Minibinder design against a BFN domain-containing protein

The target was a BFN domain-containing protein from unclassified Candidatus Peregrinibacteria.

Target sequence: MAKKFIKISILALAEEQKVRDPAIILIDKKANRILPISIGETEAKAIAEVMQKIKFDRPTPHRLMDNIIKKFGGKIEKVIINKIETNTFYSIIFVKVRGSEKPIQIDARPSDAITLALQAKATVFVDSKIMDALAQDNPFQIGAKIKFTKKEINYMAALLKIAREKEEGTDI

Starting binder sequence: MIRIIFPAESPESRELLEIAAEYARALEEEIPGVRSFRLIAPDGEYFHVELPEGYEEVAEELERAVREAFRAR

A model of the two together, with the target as the first chain:
């Protein structure tokens, strides 16, 4: 039987306020189901920087990895999150290289593979067995947006500055 | 599950998320089952509050209180 892979997108990076444990939230948009993957703070920052299109004067490690791949005549074709063992997710980066019939497969942490895929605009897939076993109904519904005037925003910014100063200075 | 989402549409509105976080923190201490999340999505930043069913009036008051704190002096 052929393996089946589910195309996913990034819904969000999420961190619960009480539990300081960031996660990348992957979504199967067709089924409206999510797969949360716990990641470290450094890995989350790297993904956020790429999602927010932040530019740097010097190459980041992920930019350097992409540059190295390109210098050897390669291009990231896709990423597959292919297995979980002992609560650890594994992924494979598929690199198409000039003059080679088959892509090179590179083992990677999902955080690194996803960061590189975002930079390269390559598609990310998850093995259907992983999605069947671990995906959840999407709890992040589109809610009503609260709209504020610019005056209201400026006022709240001032109040928050005062509140943060009190919170930092209070001993209880 | 009742869900309230506070989006940041501009740099100034990011301060709104801090107000929502402070209110959510207070609710988390007082009401079992309240959870809150900071989200970074491709289209912006969000603060998401979940409350248990039966707390519809608290959810309405949360939205009103954040809005009033934003307006009031």
């Amino acid at each position: 039987m052929a393996k089946k892979f589910i195309k996913i997108s990034i819904l969000a990076l999420a961190e619960e306020q009480k539990v300081r444990d960031p996660a990348i939230i992957l979504i199967d948009k067709k089924a409206n189901r999510i797969l949360p993957i716990s990641i470290g703070e450094t890995e989350a920052k790297a993904i956020a920087e790429v999602m927010q299109k932040i530019k740097f004067d010097r190459p980041t490690p992920h930019r350097l990895m992409d540059n190295i791949i390109k210098k050897f005549g390669g291009k990231i074709e896709k990423v597959i999150i292919n297995k979980i063992e002992t609560n650890t997710f594994y992924s494979i980066i598929f690199v198409k290289v000039r003059g080679s019939e088959k892509p090179i497969q590179i083992d990677a942490r999902p955080s690194d593979a996803i960061t590189l895929a975002l930079q390269a605009k390559a598609t990310v897939f998850v093995d259907s067995k992983i999605m069947d076993a671990l995906a959840q109904d999407n709890p992040f519904q589109i809610g009503a947006k609260i709209k504020f005037t610019k005056k209201e925003i400026n006022y709240m910014a001032a109040l928050l500055k005062i509140a943060r100063e009190k919170e930092e200075g209070t001993d209880i | 599950m009742i869900r309230i989402i506070f989006p940041a549409e501009s740099p100034e509105s990011r301060e709104l998320l801090e107000i929502a976080a402070e209110y959510a923190r207070a609710l988390e201490e007082e009401i079992p089952g309240v959870r809150s999340f900071r989200l970074i999505a491709p289209d912006g930043e969000y603060f998401h509050v979940e409350l248990p069913e039966g707390y519809e009036e608290v959810a309405e008051e949360l939205e009103r209180a954040v809005r009033e704190a934003f307006r009031a002096r």

All structures and effects on binding described here were computational predictions of the interface, and none was measured.

Round 1. Glu45→Pro, in the binder's third strand, was predicted to be neutral. The glutamate had only grazed target Gln52, and the proline made no lasting contact, so little was lost although the binder shifted. The starting design remained the current lead.

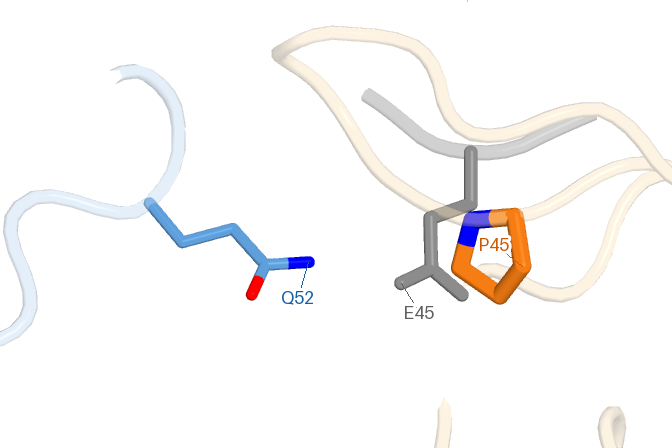
Glu45→Pro near target Gln52, with the old side chain gray, the new one orange and target residues blue. These views use one predicted model apiece and draw its polar contacts as dashes; the text counts only contacts that most of the models share.

Round 2. Glu12→Phe in the first helix and Val66→Phe in the second gave a poorer predicted binder, which was dropped. Neither original residue had touched the target consistently, and the variant could not be placed with confidence. The bulky rings may have disturbed the binder's own packing, but their effects were not separated.

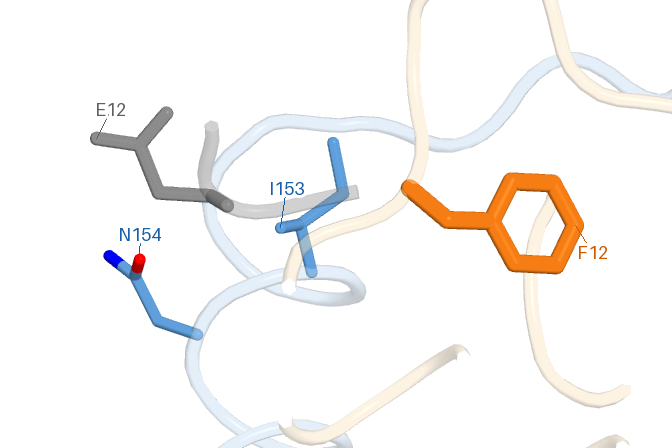
Glu12→Phe near target Ile153 and Asn154, with the variant overlaid on the earlier pose.

Round 3. Ala69→Val, in the second helix, left predicted affinity about the same and was not kept. Valine reached target Met156, where alanine had made no stable contact. As the binder shifted, its Tyr23, Tyr46 and Ala65 also met target Leu160, Gly143 and Leu159, respectively, without any net advantage.

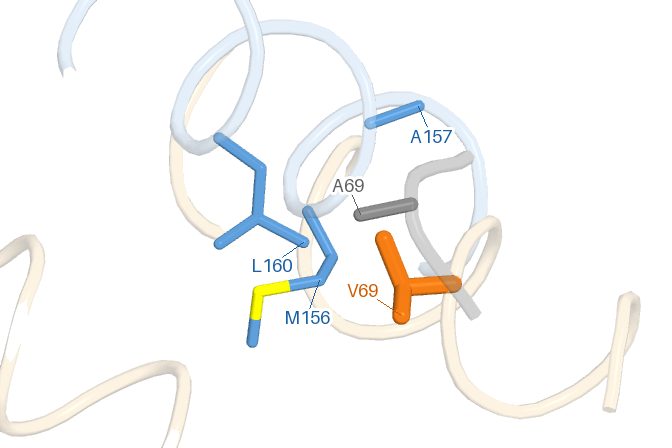
Ile5-independent view of Ala69→Val near target Met156, Ala157 and Leu160.

Round 4. With Ile5→Tyr in the first strand and Ile40→Val in the second, the modelled interface held level, and the current lead stood. Ile5 had brushed target Gln141 and Ile142, whereas tyrosine lay against Phe140 and Gln141 and hydrogen-bonded to the latter's backbone. Val40 kept the backbone pairing with target Leu13, but its shorter side chain lost Met51 and Gln52. A gain and a loss may have cancelled.

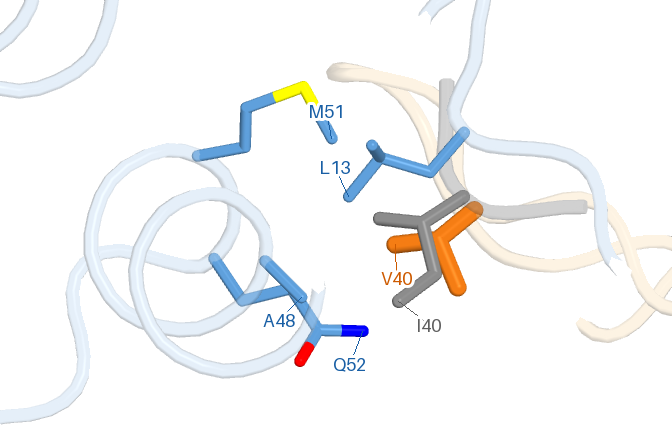
Ile40→Val beside target Leu13, Ala48, Met51 and Gln52.

Round 5. Ala72→Glu, at the end of the second helix, made no appreciable difference in the prediction and was set aside. A faint contact with target Leu159 gave way to an equally faint one with Lys151. Despite their opposite charges, the glutamate and lysine formed no salt bridge.

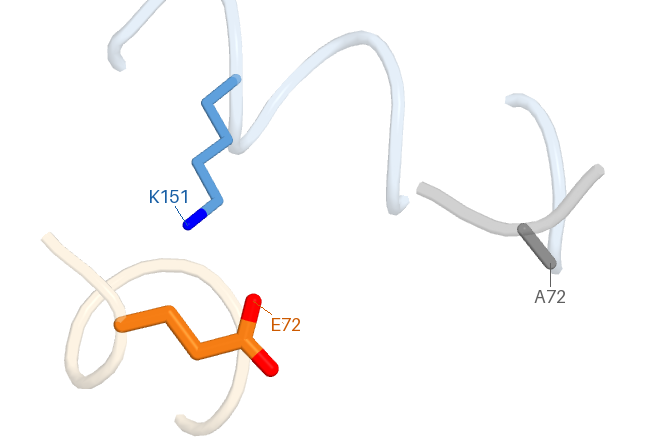
Ala72→Glu near target Lys151.

Round 6. Glu50→Phe in the third strand and Phe70→Trp in the second helix produced a better predicted binder, which became the current lead. Glu50 had made no sustained contact, while phenylalanine rested on target Pro139 and Phe140, a nonpolar patch suited to an aromatic ring. Position 70 moved from target Met156 to Ile146, Lys147 and Phe148. In the shifted pose, binder Arg3 hydrogen-bonded to target Gln141, and binder Pro7 and Tyr23 met target Ala144 and Leu160. Neither substitution could be credited alone.

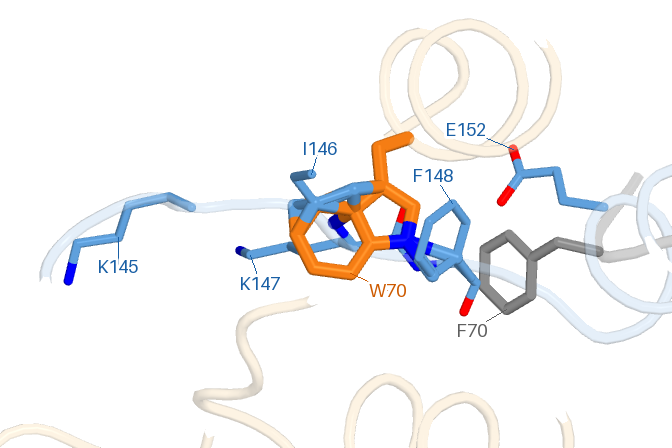
Phe70→Trp beside target Ile146, Lys147 and Phe148.

Round 7. Ser13→Phe, in the first helix, combined with the reversion Trp70→Phe was predicted to be neutral and was not adopted. Ser13 had skimmed target Lys147 and Phe148, whereas Phe13 settled against Ile153. Phe70 kept target Phe148 but exchanged Ile146 and Lys147 for Met156, which binder Arg71 also reached. Either tryptophan was dispensable or the new contacts compensated for it.

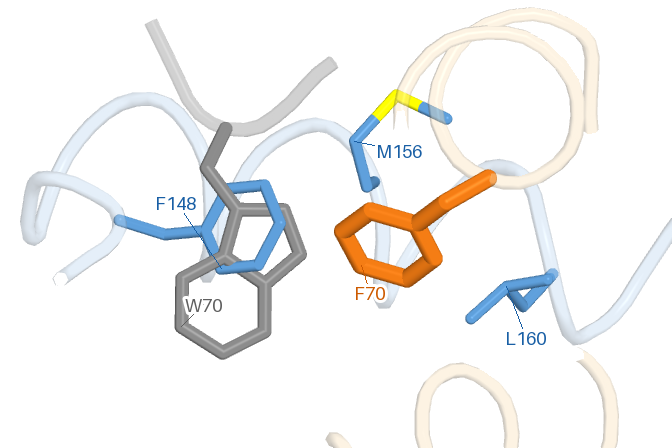
Trp70→Phe near target Phe148, Met156 and Leu160.

Round 8. Predicted affinity hardly moved with Val58→Leu in the second helix, so valine stayed. It had leaned on target Glu167, and leucine lost that contact. A nonpolar side chain against a charged one probably contributed little to begin with.

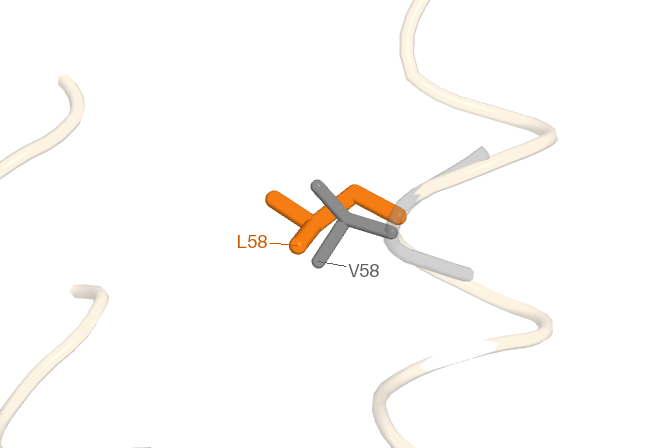
Val58→Leu, with no target residue close enough to be drawn.

Round 9. Ile5→Val, in the first strand, came out ahead in the prediction and was carried forward. Isoleucine had pressed against target Gln141, while valine only lightly touched Gln141, Ile146 and Phe148. Binder Leu39 gained target Ile142, but binder Arg3 and Tyr23 lost their packing against target Pro139 and Leu160. The contacts offered no clear explanation, and since tyrosine had been tolerated here in round 4, smaller size was not an obvious rule.

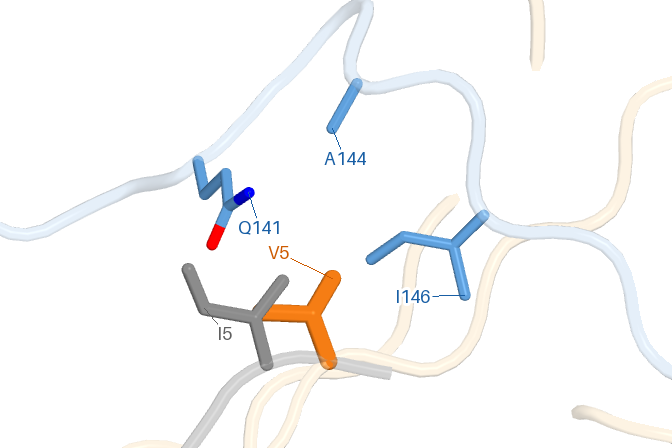
Ile5→Val among target Gln141, Ala144 and Ile146.

Round 10. Tyr55→Ile, in a binder loop, was predicted to be deleterious and was discarded. Neither residue engaged the target. The binder shifted, separating its Leu39 from target Ile142 while gaining other contacts, including a salt bridge from its Glu22 to target Arg164. The effect was presumably indirect, perhaps through the loop's shape.

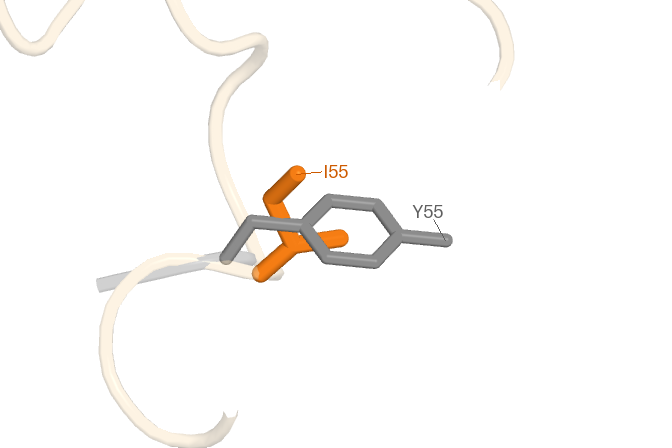
Tyr55→Ile, with no target residue near enough to be shown.

Round 11. The modelled interface deteriorated with Glu30→Asn in the first helix, and glutamate was retained. Neither side chain had a stable target contact, and the added packing of binder Ile40 against target Gln52 did not explain the decline. Asparagine's lower helix propensity was one possible cause.

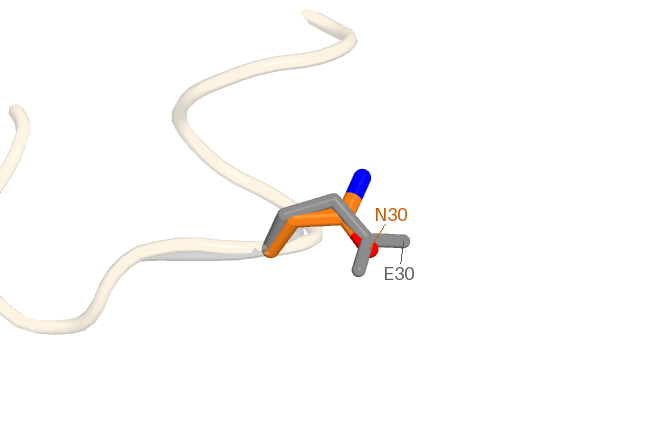
Glu30→Asn, with no target residue within drawing range.

Round 12. Val5→Ile in the first strand and His48→Gly in the third came out far behind in the prediction and were rejected. His48 had lain against target Phe140 and Gln141 and hydrogen-bonded to the Gln141 backbone. Glycine did neither, and Ile5 lost valine's light contacts. Binder Arg3, Pro7 and Phe37 also lost interactions with target Pro139, Ile146 and Phe140, respectively, despite gains elsewhere. Removing the histidine probably loosened the grip on this loop, but reversing round 9 likely shared the blame.

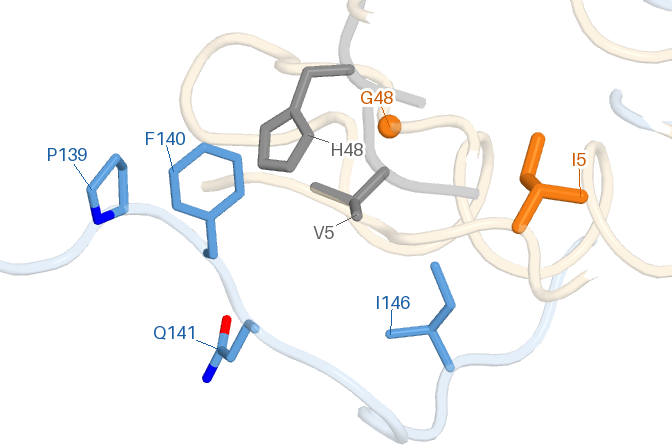
His48→Gly and Val5→Ile beside target Pro139, Phe140, Gln141 and Ile146.

Round 13. Ala26→Ser, in the first helix, had a neutral predicted effect and was not taken up. Neither small side chain made a persistent target contact, so the added hydroxyl found no partner across the interface.

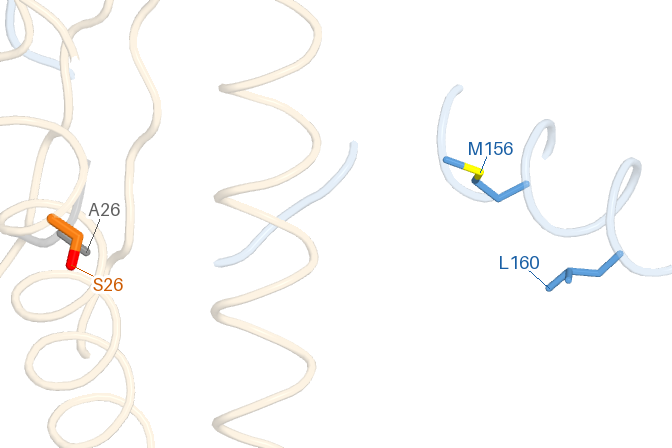
Ala26→Ser near target Met156 and Leu160.

Round 14. Predicted affinity decreased sharply with Phe6→Tyr in the first strand and Glu30→Asp in the first helix, and both were dropped. Phe6 had sat against target Phe148, Glu30 had made no steady contact, and the variant had no reliable pose. A hydroxyl may have fitted poorly in the nonpolar contact, while aspartate, like asparagine, favors helices less than glutamate does. Either could have been responsible.

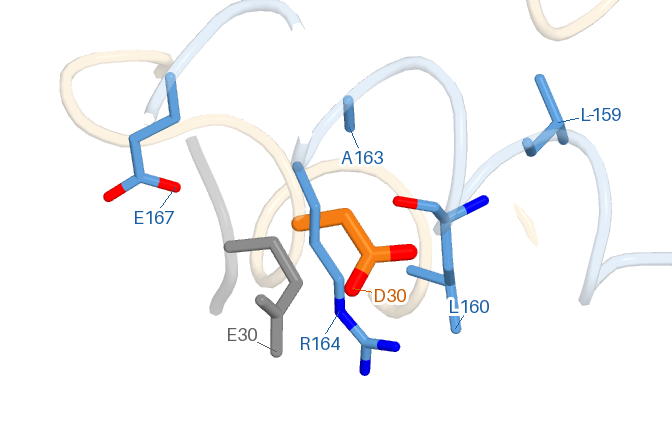
Glu30→Asp near target Leu160, Ala163, Arg164 and Glu167, with the variant overlaid on the earlier pose.

Round 15. Phe50→Leu in the third strand and Glu68→Ser in the second helix made a poorer predicted binder, leaving the current lead in place. Phenylalanine had covered target Pro139 and Phe140, but leucine only grazed Pro139. Binder Arg3 moved against that patch and lost its hydrogen bond to target Gln141. Position 68 had no stable contact in either form, so the missing ring was the likelier, though unproven, cause.

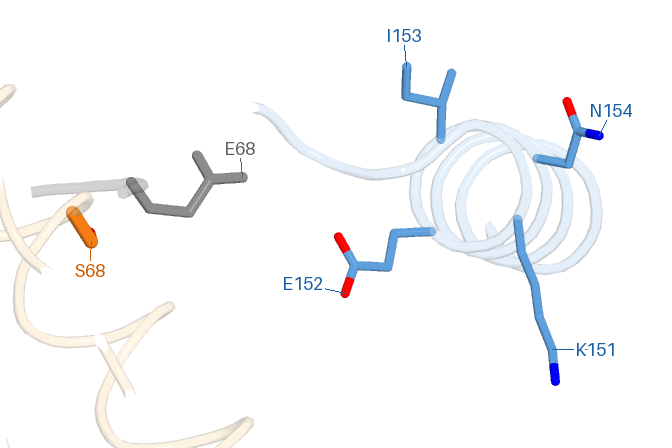
Glu68→Ser near target Lys151, Glu152, Ile153 and Asn154.

Round 16. Arg67→Tyr, in the second helix, was predicted to be beneficial and was kept. In the current lead, arginine had no lasting target contact. Tyrosine packed against target Lys147, Phe148 and Ile153 and hydrogen-bonded to the Lys147 backbone, so its combination of a ring and a hydroxyl appeared to suit this site. Binder Val5 and Tyr46 gained target Ala144, and binder Phe47 gained target Gln17, while binder Leu39 lost target Ile142.

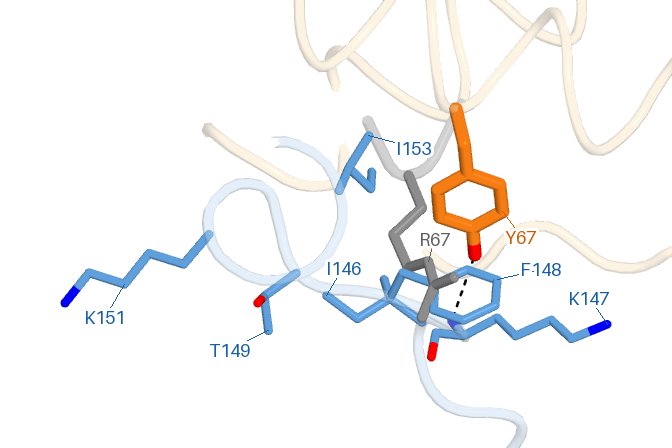
Arg67→Tyr beside target Lys147, Phe148 and Ile153.

The best design combined Ile5→Val, Glu50→Phe, Arg67→Tyr and Phe70→Trp. It was a far better predicted binder than the starting design, with a confidently modelled interface.

Final binder sequence: MIRIVFPAESPESRELLEIAAEYARALEEEIPGVRSFRLIAPDGEYFHVFLPEGYEEVAEELERAVYEAWRAR

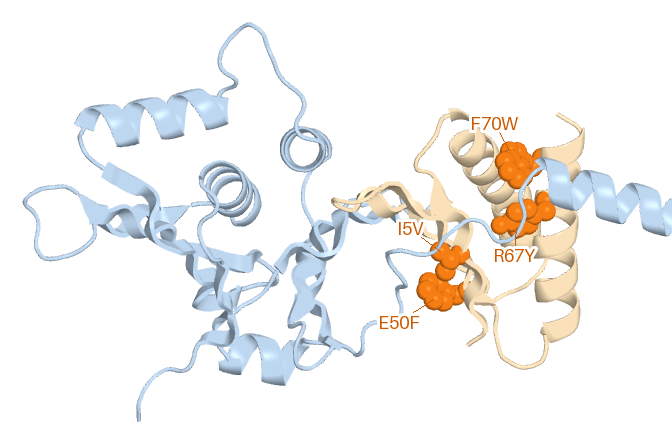
The final complex, with the target pale blue, the binder pale orange and the substituted side chains as orange spheres.

The predictions favored a binder that paired its second strand with the target's backbone, through binder Ser36, Arg38 and Ile40 opposite target Gln17, Glu15 and Leu13. Alongside, binder Arg35 formed a salt bridge with target Glu16, binder Arg25 hydrogen-bonded to target Gln17, and binder Phe37 and Leu39 gave nonpolar cover to target Phe140. Most of these residues were never varied, so their importance was inferred from the structures.

The improvements lay along the target's Pro139–Thr149 loop and the helix after it. The favored binder side chains were an aromatic ring at 50 for target Pro139 and Phe140, histidine at 48 for the Gln141 backbone, and valine at 5 beside Ala144. Tyrosine at binder position 67 joined nonpolar packing with a hydrogen bond to the target's backbone, and a large aromatic at 70 finished against target Thr149, Lys150 and Ile153.

The predictions argued against replacing Tyr55 with isoleucine or shortening Glu30, although neither binder residue held the target directly. With less certainty, because the substitutions came in pairs, they also disfavored removing the rings at 48 and 50, adding a hydroxyl to Phe6, and introducing phenylalanines at 12 and 66. Extra contacts around target Met156 and Leu160 brought no clear predicted benefit.